# Editing a minibinder for a Megasphaera CpXC protein

The starting design is a helical, 90-residue minibinder aimed at a CpXC domain-containing protein from Megasphaera. Nothing here was measured in an assay: all structures and outcomes are computational predictions.

Target: MEPVKRADHYNRNLECPSCGKKSRFKIWDRIQIDKNPGLREKVRDLSLFRFQCPKCGHETYLDYDFLYIQSDLRLVIYYAPGGGDVTDMHQSLQKPEYEFMKAFRYRLIRQRTQLLEKLAIFDAGYDDRLIEIMKVMVQSFLAAQASPIHAGLIEFTHGESGDAFHFADPELQKSGMLPFNDSMRQTYQALGRDLAGALPPDDTLEITPHWAVSFVKDHQDLFA

Starting design: MSEEERELYELLIMVLALAIWLRIYMRAIGRMSEEEIEELLEEEGDDDDDDDEDFEEIFAGDSEEAKRRTLRALIKAYRRAKRRLRRARR

Folding the sequences together gives this model.
């Protein structure tokens, strides 16, 4: 069964977790932006996943597996929060009928916050491999302050007020941002030049914070 | 991996990541001699006594003064990270 050839959505019966009212919800397990351009914003603002009970008004966001394809970004995302294996689906997309997607970026994502971040990175026009490395650098800078900030998560954001790395240290109740300004973009560009021969291919599924830490460790010779 | 080994690993990554950032940034703004770096750092005194600066201000702008401020912050962070790594290896 070809993943992009079957219906893009189906209805599922849901029971409200608050009041028990049963209702139908449309599940979009294939989000093909070229075919359904209106879904682009609904993924980014999460409204596509929002269930609101018609009886009691309880609101919840469904978190389910889906395939996301956006050709103008040359992007394929396997969103699999349940930990499922995507090998069969990925192999299906390597068949000759999908040759136009051969050079796309393929990513496996397991958390909603990471999904939104990846989309923000690609909407801004950046290479997520380089952004993830820069997050390690920012995290290290914060941890090396006189009063260390241990940011468990650095998040890239893209918006009307500009691009930035956001951080939070919940133990210190500190948060803030580093603007992705001209200085940071110069660092990004220099990283891209210095790492051009060492970066993994575009179809590398797991470009994550853990990958970036390992990359820094394993390629320290490139920065000698 | 023990907690001590994990802490040491994290300090090593911190040193490497800051070394990468510092090297890239110095290439972008031009090379500085060891004497110029020492002069920049002596203006601030001992690293252990330094106050942290506003992060948005540290990385703000492209003026020569802004570049020196960013470079100073990166050098201080790198030296602090190396000192902590050395202490953890004892």
């Amino acid at each position: 069964m070809e993943p992009v050839k079957r219906a893009d959505h189906y209805n599922r019966n849901l029971e409200c977790p608050s009041c028990g009212k049963k209702s139908r919800f449309k599940i979009w397990d294939r989000i093909q932006i070229d075919k359904n351009p209106g879904l682009r914003e609904k993924v980014r603002d999460l409204s596509l996943f929002r269930f609101q009970c018609p009886k009691c008004g309880h609101e919840t966001y469904l978190d389910y597996d889906f395939l996301y394809i956006q050709s103008d970004l040359r992007l394929v995302i396997y969103y699999a929060p349940g930990g499922g294996d995507v090998t069969d689906m990925h192999q299906s997309l390597q068949k000759p009928e999908y040759e136009f997607m051969k050079a796309f970026r393929y990513r496996l994502i397991r958390q909603r916050t990471q999904l939104l971040e990846k989309l923000a990175i690609f909407d801004a026009g950046y290479d997520d491999r380089l952004i993830e490395i820069m997050k390690v650098m920012v995290q290290s800078f914060l941890a090396a302050q006189a009063s260390p900030i241990h940011a468990g998560l650095i998040e890239f954001t893209h918006g009307e007020s500009g691009d930035a790395f956001h951080f939070a240290d919940p133990e210190l109740q500190k948060s803030g941002m580093l603007p992705f300004n001209d200085s940071m973009r110069q660092t990004y560009q220099a990283l891209g030049r210095d790492l051009a021969g060492a970066l993994p291919p575009d179809d590398t599924l797991e470009i994550t914070p853990h990958w970036a830490v390992s990359f820094v460790k394993d390629h320290q010779d490139l920065f000698a | 991996m023990s907690e001590e080994e994990r802490e040491l690993y994290e300090l090593l990554i911190m040193v490497l990541a800051l070394a990468i950032w510092l090297r890239i940034y110095m290439r972008a703004i031009g090379r500085m001699s060891e004497e110029e770096i020492e002069e920049l750092l002596e203006e601030e005194g001992d690293d252990d006594d330094d106050d942290d600066e506003d992060f948005e201000e540290i990385f703000a702008g492209d003026s020569e003064e802004a570049k020196r401020r960013t470079l100073r912050a990166l050098i201080k962070a790198y030296r602090r990270a190396k000192r902590r790594l050395r202490r953890a290896r004892r």

Residues numbered up to 90 below are the binder's, and higher numbers are the target's. The binder's first helix lies across several target helices, with Y9 and I13 against V213 and K217, W21 among M137, V138, F141 and M184, and R27 in a salt bridge with D194. Its third and fourth helices gather around F141. Each candidate is built from, and compared with, the best so far, called the working design.

## L18M/W21L/E56F/F59I

This variant is expected to bind less tightly than the starting design, which stays in place. M18 and I59 keep their predecessors' partners, and F56 reaches F167. But L21 touches only M137, giving up V138, F141 and M184, so the smaller side chain probably underfills this hydrophobic site.

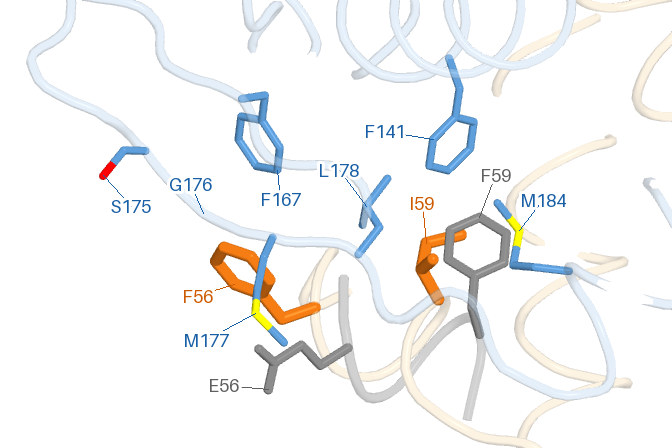
F59I and E56F near F141, F167 and L178, with old side chains gray, new ones orange and target residues blue. Throughout, dashed lines are the polar contacts of just the one model drawn; the text follows the consensus of the predictions, so the two can differ.

## M14S/T70Y/A77W/R80M

With these edits, the target is predicted to find the binder a much looser partner, so they are left behind. S14 loses A143 and A144, M80 loses Q145, and Y70 rests against S183. W77 spreads from F141 onto A144 and Q145, yet the R27 salt bridge disappears. The bulky ring may be shifting the fit.

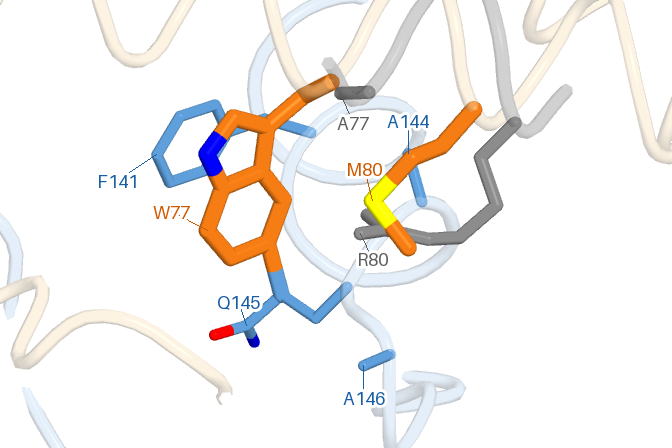
A77W and R80M beside F141, A144, Q145 and A146.

## M14E/A17G

This pair is predicted to leave binding about unchanged and is not kept. E14 still lies against S140 and A143, while G17 only grazes the surface that alanine covered. Neither original side chain looks essential.

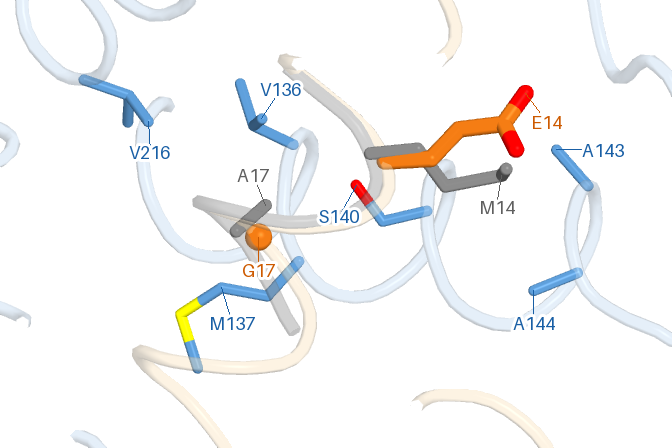
M14E and A17G near V136, M137, S140 and A143.

## L18E/D62Y

The predicted effect is far weaker binding, and the pair is dropped. The model cannot place this binder reliably. L18 lay against S140 and F141, where a charge could be costly to bury. Replacing the loop's D62, beside D182, with an aromatic ring may also contribute.

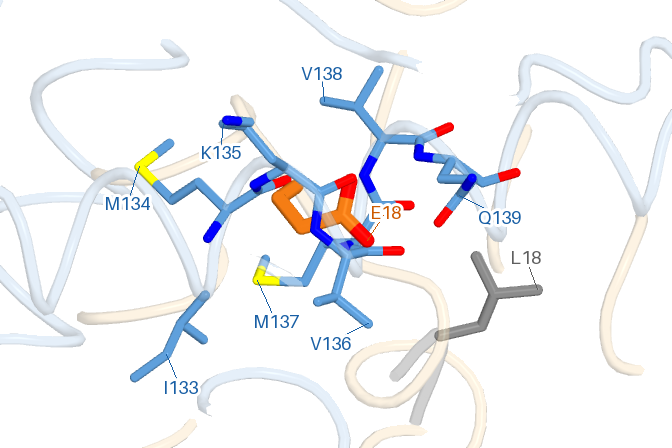
L18E, laid onto the working design's pose, near V136, M137 and V138.

## D50N/L74M

With D50N/L74M, predicted binding holds steady, and the working design stands. N50 drops a marginal contact with A146, and M74 only brushes F141, which leucine rested against. Both contacts seem peripheral.

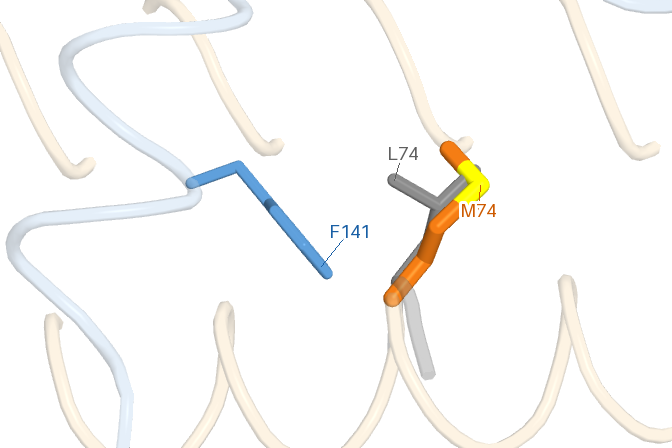
L74M beside F141.

## Y9F/L16R

In terms of modelled binding, these edits make the binder superior, and both enter the working design. F9 keeps tyrosine's contacts with V213 and K217. Where L16 simply leaned on Q220, R16 also hydrogen-bonds to it and to the K217 backbone. Arginine's reach and hydrogen-bond donors plausibly explain the gain, though neither edit is tested alone.

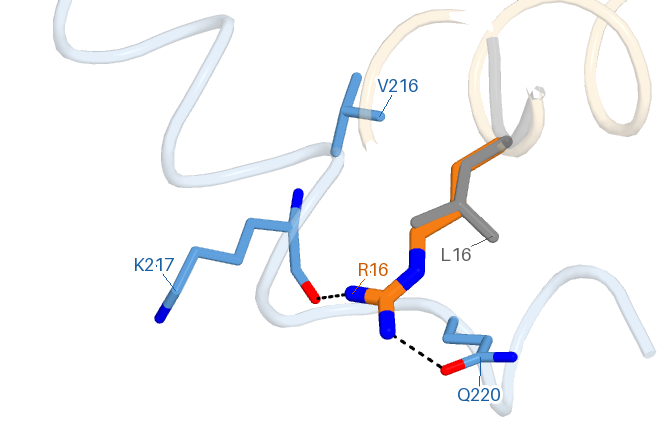
L16R with V216, K217 and Q220.

## R27Y/R80Q

This variant is expected to bind less tightly than the working design and is dropped. Y27 cannot replace the salt bridge to D194 and makes no lasting contact. Q80 largely withdraws from Q145 and A146. The lost charge pair is a reasonable suspect.

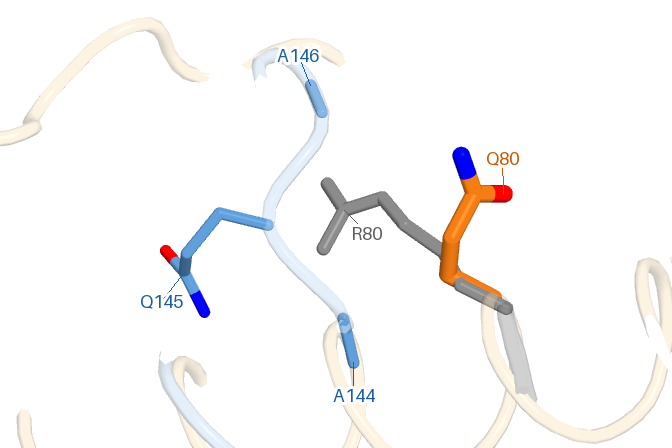
R80Q near A144, Q145 and A146.

## A28V/E39R/F59M/D62E

The target is predicted to find this candidate a tighter partner, and all four edits carry forward. M59 keeps F141 and L178, loses S183 and M184, and moves its backbone hydrogen bond from S183 to N181. The longer E62 settles against N181 and D182 and bonds to the D182 backbone, which may offset their like charges. V28 remains marginal and R39 has no lasting contact, so the visible changes favor positions 59 and 62 as the explanation.

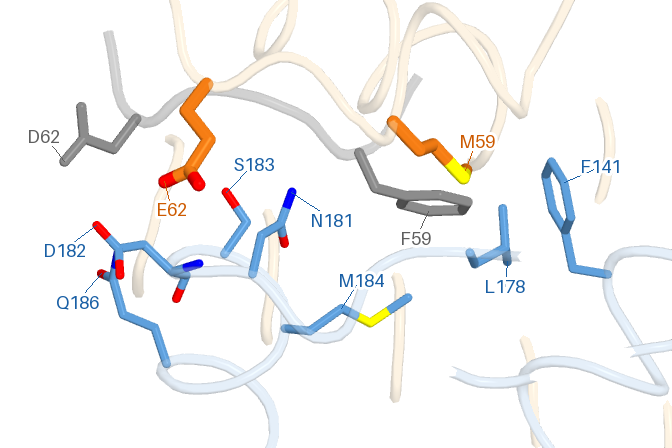
F59M and D62E near F141, L178, N181 and D182.

## L18K/I24H/I29T/D50E

This set is predicted to make a much poorer binder, with no dependable placement, and is discarded. L18 against F141, I24 against T187, A190 and L191, and I29 against S183 all become more polar, which likely undermines their packing. D50 had no stable contact to lose.

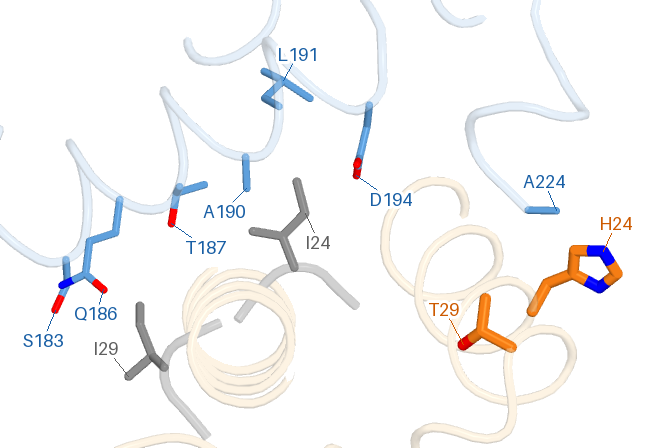
I24H and I29T, laid onto the working design's pose, near S183, T187, A190 and L191.

## I13M/I24Q/E62Y/A77V

The computed effect is much weaker binding, so none of these stays. M13 and Q24 retain their neighbors, Q24 adds a hydrogen bond to D194, and V77 reaches A144. Y62 loses its hold on D182, and R16 its bond to the V216 backbone. The contacts hardly explain so large a drop, though placing a polar amide against L191 could be costly.

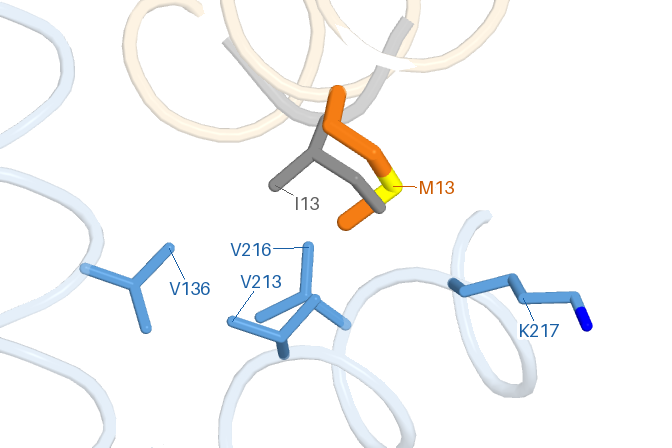
I13M with V136, V213, V216 and K217.

## I13E/L18Y

With this pair, predicted binding weakens, and the working design is retained. Y18 still meets S140 and F141 and adds a backbone hydrogen bond to S140. E13 bonds to Q220 but abandons V213, V216 and K217, while F9 and R16 also lose contacts there. The new bonds apparently cannot repay the lost packing.

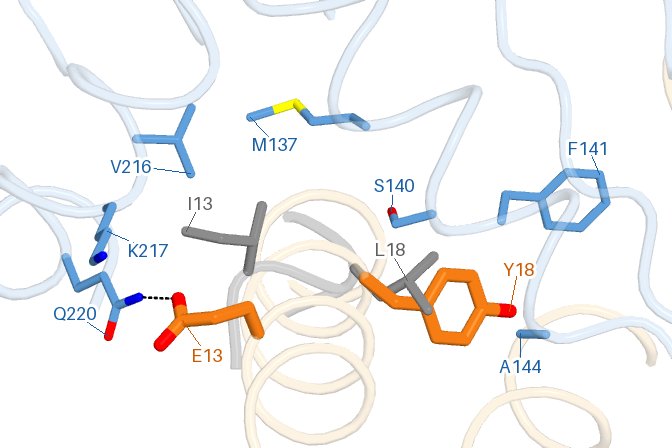
L18Y and I13E near S140, F141, V216, K217 and Q220.

## M32L/A73L

In terms of modelled binding, this candidate is on par with the working design and does not replace it. Position 32 stays off the target, and L73 touches F141 just as alanine did. There seems to be room for leucine, but little reward.

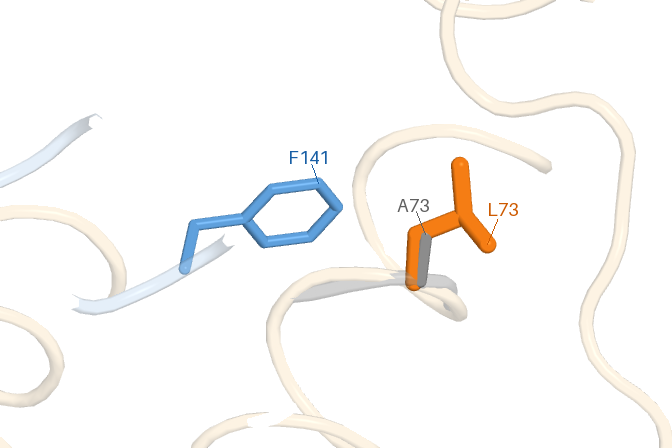
A73L beside F141.

## Y25H/D52L/M59L/E62W

This variant is expected to bind far less tightly and is set aside, with its position on the target uncertain. Y25 had no lasting contact, but D52 and E62 bonded to the backbones of A146 and D182, and M59 lay against F141 and L178. Making both acidic loop residues hydrophobic may remove useful polar anchors.

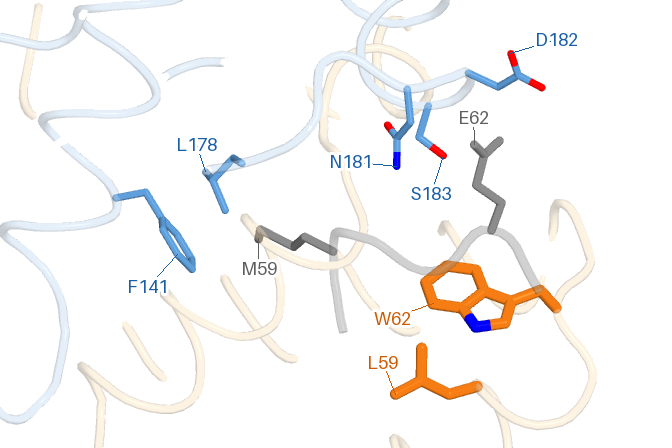
E62W and M59L, laid onto the working design's pose, near F141, L178, N181 and D182.

## G61S/R80S

The target is predicted to find this an essentially unchanged partner, and the edits are not adopted. S61 loses a faint touch on N181. S80 gives up arginine's bond to the A144 backbone and its contacts with Q145 and A146. R80 thus looks dispensable, strengthening the suspicion that R27Y drove the earlier R27Y/R80Q loss.

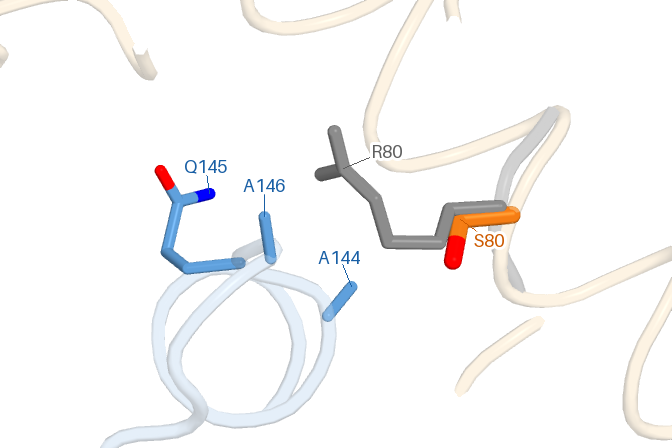
R80S near A144, Q145 and A146.

## F55W/E62D

These edits are predicted to leave the binder about as good as before, so the working design stays. W55 fills the same pocket of F141, L142, Q145, I149, F167 and L178, adding a hydrogen bond to Q145. D62 keeps the D182 backbone bond and adds one to N181. Preserving aromatic and acidic character seems sufficient here.

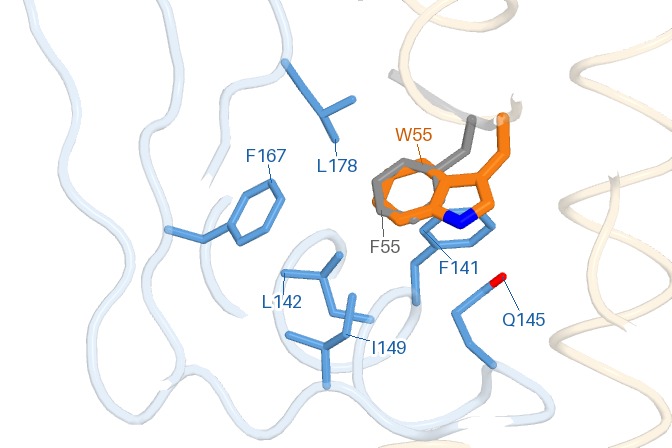
F55W among F141, L142, Q145, I149, F167 and L178.

## L18F/E56K/E62K/R80Y

The predicted effect is far weaker binding, with no trustworthy arrangement of the complex, and the set is dropped. E56 and E62 bonded to the backbones of M177 and D182, and lysine cannot accept hydrogen bonds as a carboxylate does. F18 and Y80 also put rings beside F141 and A144, so the cause remains open.

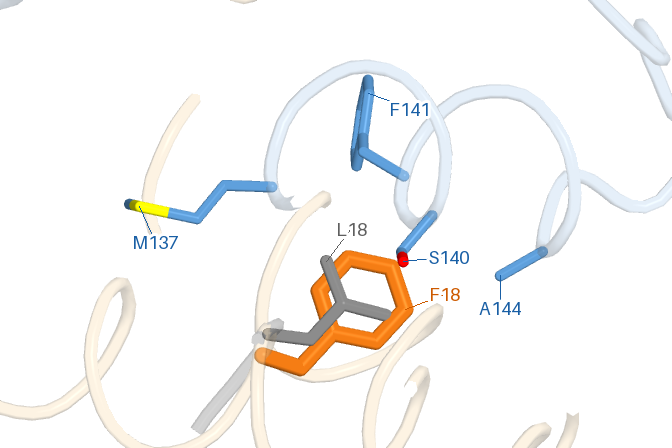
L18F near M137, S140, F141 and A144.

## R16K/D52V/F55M/E62G

With these edits, predicted binding weakens, and none is kept. K16 holds Q220 but loses the backbone bonds to V216 and K217. M55 touches only L142 and F167, while V52 and G62 leave the target. Any of these losses could contribute.

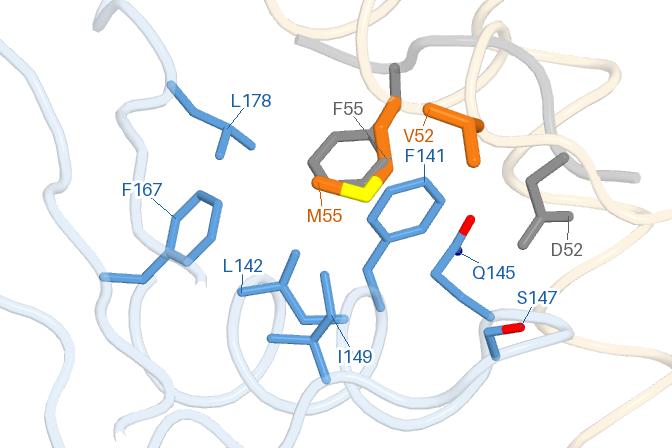
F55M and D52V near F141, L142, S147 and F167.

## The final design

The best design carries Y9F/L16R/A28V/E39R/F59M/D62E. It is predicted to bind better than the start, with a confidently modelled interface.

Final design: MSEEERELFELLIMVRALAIWLRIYMRVIGRMSEEEIERLLEEEGDDDDDDDEDFEEIMAGESEEAKRRTLRALIKAYRRAKRRLRRARR

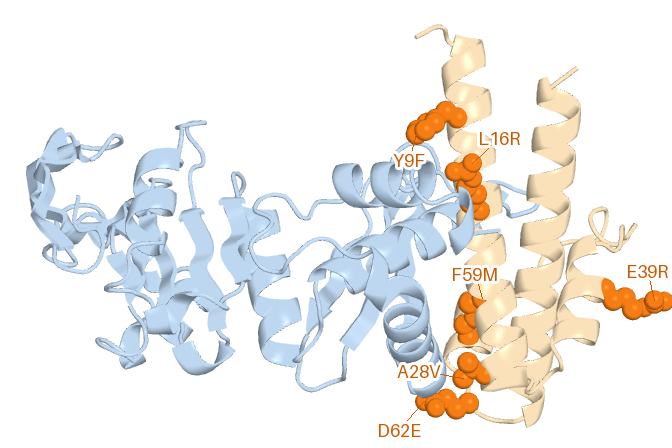
The final complex, with the target pale blue, the binder pale orange and side chains that differ from the start as orange spheres.

## What this target wants

Every candidate combines edits, so preferences at single positions are inferences. The predictions favor a hydrophobic core around the target's F141, with leucine at binder position 18, tryptophan at 21, a large aromatic at 55 and methionine at 59. Along the first helix, they favor F9 and I13 against V213 and K217, and I24 against L191.

Around that core, they favor arginine at 16 for Q220 and the nearby backbone, arginine at 27 for D194, and acidic residues at 52, 56 and 62 for backbone hydrogen bonds. An acid is preferred at 62 even though D182 shares its charge. Positions 14, 17, 73, 74 and 80 each tolerate at least one substitution.

The predictions argue against replacing L18, shrinking 21 or 55, putting polar side chains at 13 or 24, enlarging A77, and placing an aromatic, lysine or glycine at 62.